Interviewer: The target is NADPH-dependent 7-cyano-7-deazaguanine reductase from Caldanaerobacter subterraneus subsp. tengcongensis.

Its sequence is: MTDKYKERRFDIYGYEKIDKEVLESIEYEYPEKNTIVEYITDEFSSVCPWTGLPDNAKLTIRYIPHKKLVELKSLKYYLTSYRNVGILQEHAINRILDDLVEFLQPKFMEIIGEFQERGGIATRIIARYEKEEY

The starting minibinder is: NIDRVVMFFFDKDGKLIMMNLVSHEELSDEEIEEFYKKAEKHLESDDATLDLKVGYDPYNGDKPRVILRIMLDGADDNDVYGDPVTIPYEDLQ

Designer: Every target-binder complex here is modelled, and every outcome is a prediction, not a measurement.

Interviewer: What does K53F/I87V do to the starting binder?

Designer: It is predicted to be very harmful. In the parent, Lys53 on strand 3 lies against the target's Arg8 and Phe10, while Ile87 on the binder's strand 5 has no lasting contact. The variant has no reliable placement on the target, so neither edit can be singled out, and both are dropped.

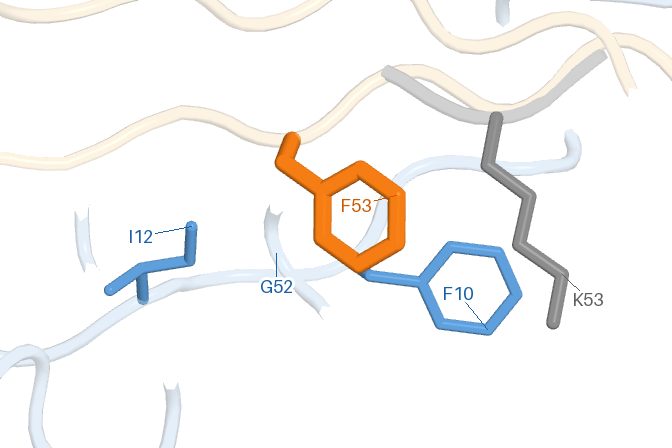
K53F near target Phe10, Ile12 and Gly52, with the old binder laid onto the new pose, the old side chain gray, the new one orange and target residues blue. These views use one predicted model apiece and draw its polar contacts as dashes; the text follows the consensus of the predictions, so the two can differ.

Interviewer: And M7Q/V22I/K53F?

Designer: That is predicted to be neutral, so the parent stays. On strand 1, Gln7 hydrogen-bonds to the backbone of target Trp50, a residue that methionine only grazed. The binder's Ile22 brushes that same tryptophan, and its Phe53 rests on target Phe10 and Ile12. Losses elsewhere, including the salt bridge from binder Glu33 to target Lys4, may offset these gains.

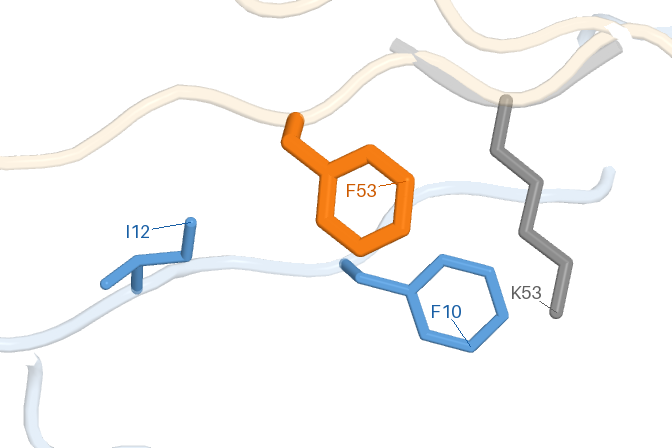
K53F beside target Phe10 and Ile12, with the old binder overlaid on the new pose.

Interviewer: How does K53F/Y59E fare?

Designer: It scores far below the parent. The binder's loop residue Tyr59 lies against target Tyr13, Gly14 and Glu16, hydrogen-bonding to the last. Glutamate removes the ring and could repel that acidic partner, but with two edits and no dependable pose, this is only an inference.

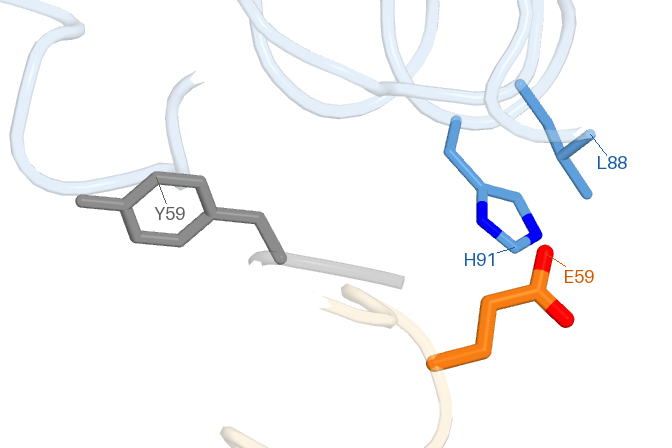
Y59E near target Leu88 and His91, with the old binder overlaid on the new pose.

Interviewer: What about D29K/V80I/G82A?

Designer: It is predicted to impair binding. The parent's Asp29, on helix 1, hydrogen-bonds to the backbone of target Met1 and Thr2, while its loop residues Val80 and Gly82 bond through their backbones to target Arg118. Reversing the charge or crowding the loop could each explain why the variant finds no clear position.

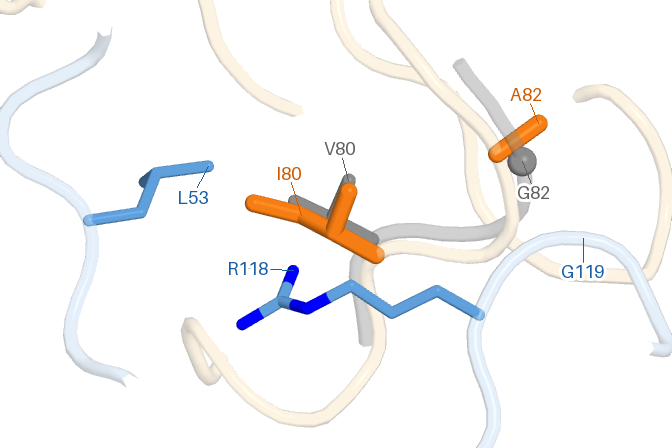
V80I and G82A with target Leu53, Arg118 and Gly119.

Interviewer: What comes of M7Q/K53F/Y56K?

Designer: It is predicted to be beneficial and becomes the parent. The binder's Gln7 again bonds to the backbone of target Trp50, and its Phe53 covers target Phe10 and Ile12, a hydrophobic pair suited to a ring. On strand 3, binder Tyr56 had backbone hydrogen bonds to that pair, whereas Lys56 only grazes the isoleucine. The earlier neutral variant had V22I instead of Y56K, so that difference seems to matter, though the contacts don't show why.

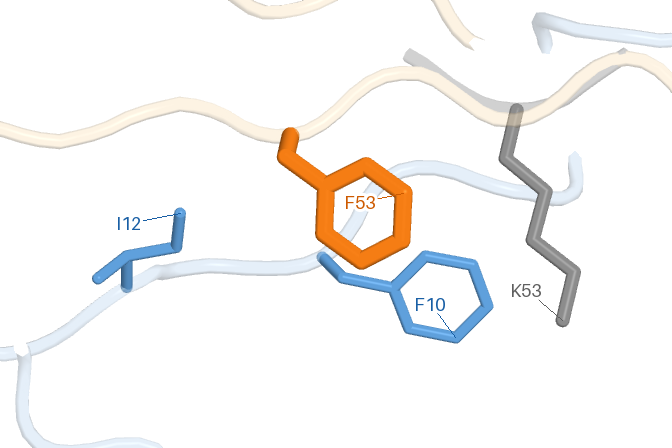
K53F with target Phe10 and Ile12, the old binder superimposed on the new pose.

Interviewer: What does M18R do on its own?

Designer: It is predicted to be deleterious. Met18, on the binder's strand 2, sits against target Leu53. Arginine brings a charge to that nonpolar contact, a plausible reason why the variant cannot be placed with confidence. Methionine stays.

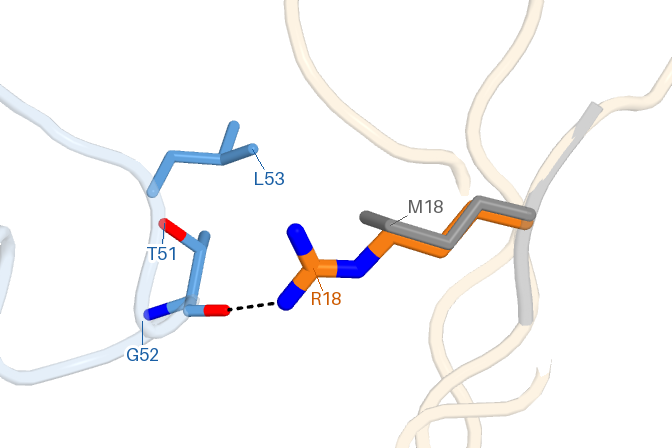
M18R near target Thr51, Gly52 and Leu53.

Interviewer: And D51E?

Designer: It is inferior by the score. Asp51, on the binder's strand 3, touches target Arg8 and Phe10 and forms a salt bridge with the arginine. Glutamate keeps the packing but loses the bridge, and binder Gln7 loses its bond to target Trp50. Since the charge is unchanged, the extra methylene probably spoils the geometry.

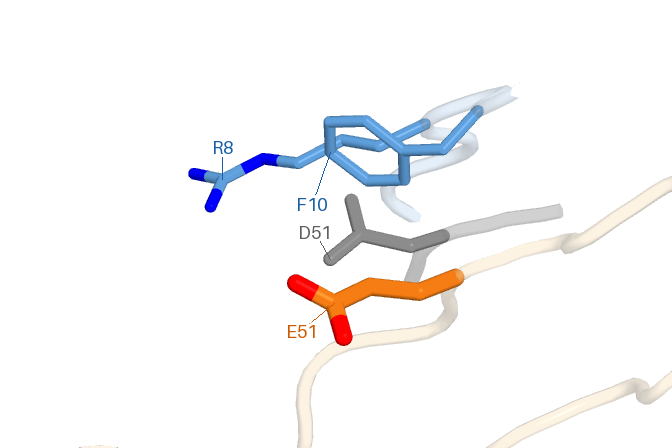
D51E beside target Arg8 and Phe10.

Interviewer: Where does D29I/F53Q land?

Designer: It scores far below the parent. Binder Asp29 now hydrogen-bonds to target Tyr5, which an isoleucine side chain cannot do, and glutamine puts a polar amide where a ring covered target Phe10 and Ile12. Either loss could matter, and there is no trustworthy pose to separate them.

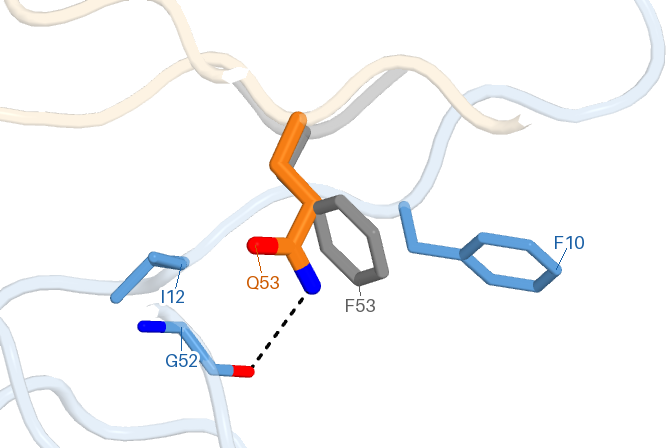
F53Q with target Phe10, Ile12 and Gly52.

Interviewer: How about I32Y/L52I?

Designer: That pair is predicted to impair binding severely. The binder's Ile32, on helix 1, and Leu52, on strand 3, both lean on target Tyr5, and the leucine's backbone pairs with target Arg8 and Phe10. A larger ring or branching next to the backbone might disturb this fit, although no convincing complex emerges to confirm it.

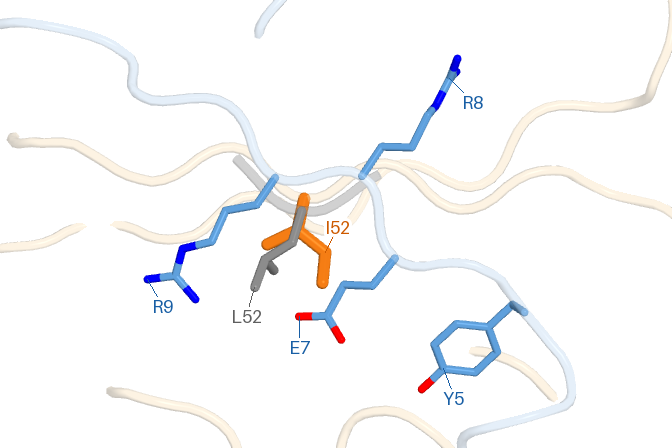
L52I among target Tyr5, Glu7, Arg8 and Arg9.

Interviewer: What happens with A48F/R65I?

Designer: It is predicted to improve binding, and both edits carry forward. On strand 4, Ile65 gives up arginine's hydrogen bonds to the backbone of target Pro49 and Trp50 but still lies against the tryptophan, a suitable neighbour for a nonpolar group. Binder Asp57 gains a hydrogen bond to that tryptophan, and binder Pro58 meets the proline. On strand 3, Ala48 grazed target Lys4, while Phe48 has no lasting contact. The rearrangement may explain the gain, but neither edit is tested alone.

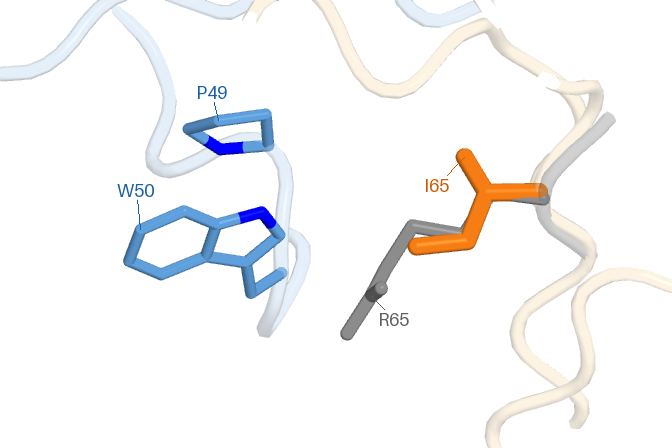
R65I beside target Pro49 and Trp50.

Interviewer: And V5T/H42Y?

Designer: It is predicted to be harmless, and the parent is retained. Neither binder position, on strand 1 and helix 1 respectively, holds a contact with the target before or after, which fits the lack of change.

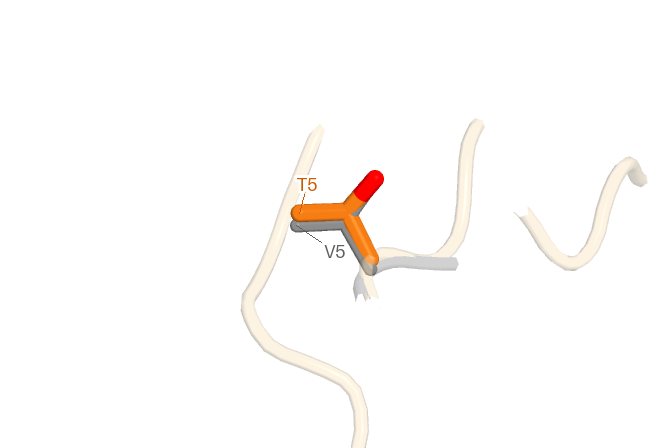
V5T, with no target residue close enough to be drawn.

Interviewer: What is the effect of L52M?

Designer: It scores about level with the parent, so leucine stays. Methionine preserves the contact with target Tyr5 and the backbone pairing with Arg8 and Phe10, and also reaches target Arg9. However, binder Asp51 loses its salt bridge, among other shifts. The position seems to tolerate a flexible nonpolar chain of similar size.

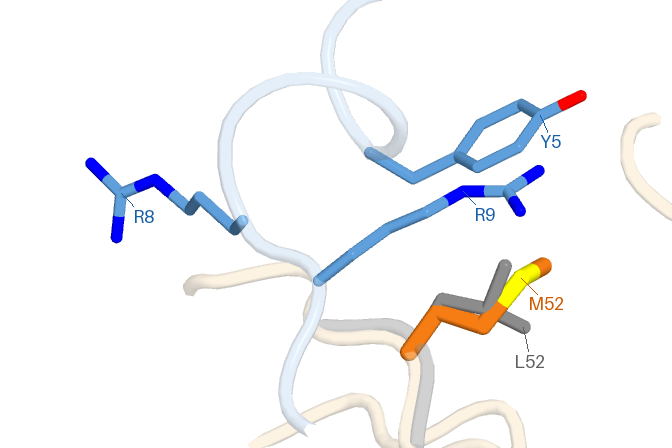
L52M with target Tyr5, Arg8 and Arg9.

Interviewer: How does D77E compare?

Designer: It is superior by the score and becomes the parent. This binder loop residue touches target Leu53 and Pro54 with either side chain, and binder Leu50 loses a backbone hydrogen bond to target Arg8. The contacts don't explain the improvement.

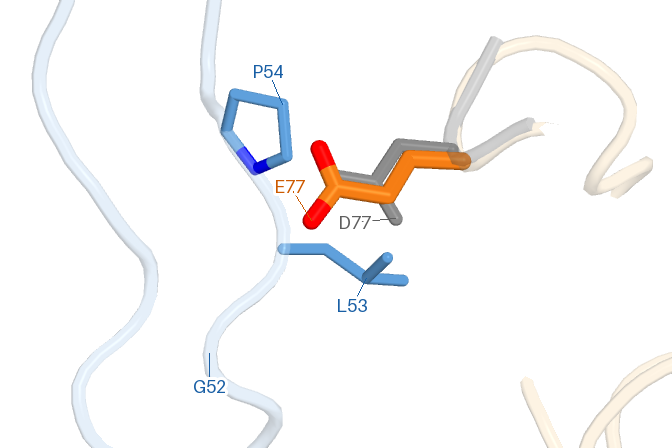
D77E near target Gly52, Leu53 and Pro54.

Interviewer: What about T49E/Y59D/R69W?

Designer: It is predicted to be strongly deleterious. In this parent, Tyr59 nestles among target Pro49, Trp50, Leu88 and His91, hydrogen-bonding to target Tyr15, His91 and the Leu88 backbone. Aspartate is probably too short and charged to substitute. But the variant, whose position is uncertain, also alters binder Thr49, which touches target Arg8, and binder Arg69, which bonds to the backbone of target Gly52. Any of these edits could contribute.

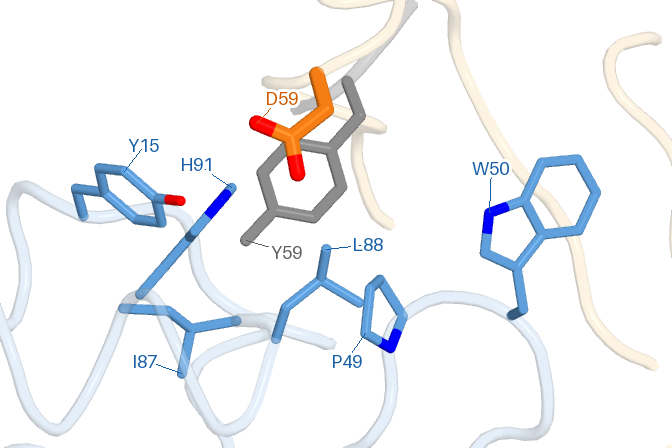
Y59D among target Tyr15, Pro49, Trp50, Ile87, Leu88 and His91.

Interviewer: And F9L/G82W?

Designer: It is predicted to be helpful, and both edits are kept. On strand 1, Phe9 rested on target Thr51 and Leu53, whereas Leu9 only skims the latter. In the binder's loop, Trp82 lies against target Gly119, which glycine hardly reached and whose lack of a side chain leaves room for a ring. Binder Tyr81 also gains a hydrogen bond to target Glu117 and backbone pairing with Gly119. Closer loop contact may outweigh the lost packing, though the credit belongs to the pair.

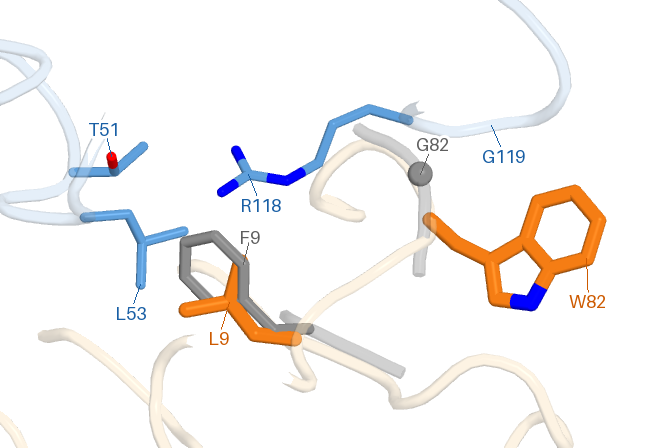
F9L and G82W with target Thr51, Leu53, Arg118 and Gly119.

Interviewer: What does L52W/I67H/V80F do?

Designer: It is predicted to be very harmful. The parent's Leu52, Ile67 on strand 4, and Val80 touch target Tyr5, Thr51 and Leu53 respectively. Each edit replaces an aliphatic group with a ring, so crowding is plausible, but the variant has no settled pose to show where.

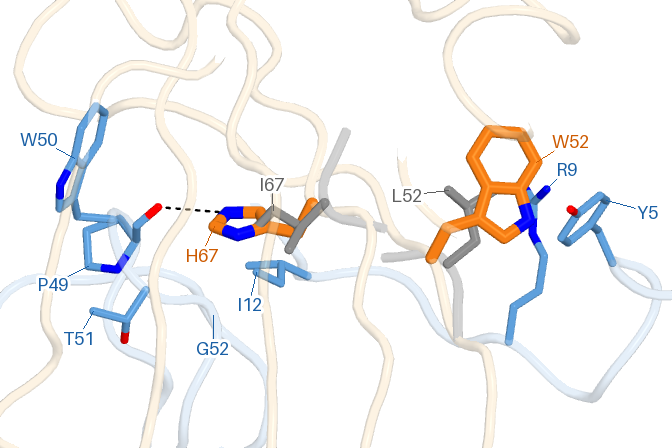
I67H and L52W with target Tyr5, Arg9, Ile12, Trp50 and Thr51.

Interviewer: Which design is best overall?

Designer: The one carrying M7Q/F9L/A48F/K53F/Y56K/R65I/D77E/G82W. It scores far above the start, with moderate confidence in its predicted interface.

Its sequence is: NIDRVVQFLFDKDGKLIMMNLVSHEELSDEEIEEFYKKAEKHLESDDFTLDLFVGKDPYNGDKPIVILRIMLDGADENDVYWDPVTIPYEDLQ

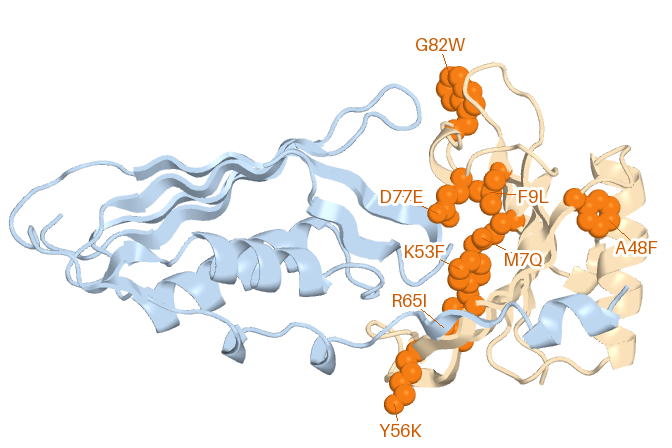
The whole final complex, with the target pale blue, the binder pale orange and side chains that differ from the start as orange spheres.

Interviewer: What does this target want from a binder?

Designer: The predictions favor a binder strand whose Leu52 and Val54 pair with the target's backbone at Arg8, Phe10 and Ile12. Along it, they favor a short acid at 51 for target Arg8, leucine or methionine at 52 for target Tyr5, and phenylalanine at 53 for target Phe10 and Ile12, although variants introducing that ring improve only with suitable accompanying edits.

Around the target's stretch from Pro49 to Leu53, the best model uses the binder's polar Gln7, Asn20 and Arg69 to bond to backbone, and its nonpolar Met18, Ile65, Ile67 and Val80 for packing. In the binder's loops, the predictions favor Tyr59 near target Tyr15 and His91, glutamate at 77 beside target Pro54, and aromatic residues at 81 and 82 against target Gly119.

They argue against arginine at binder position 18 and glutamate at 51. Less certainly, since those edits come in combinations, they also argue against an acid at 59, glutamine at 53, and rings at 32, 52, 67 or 80.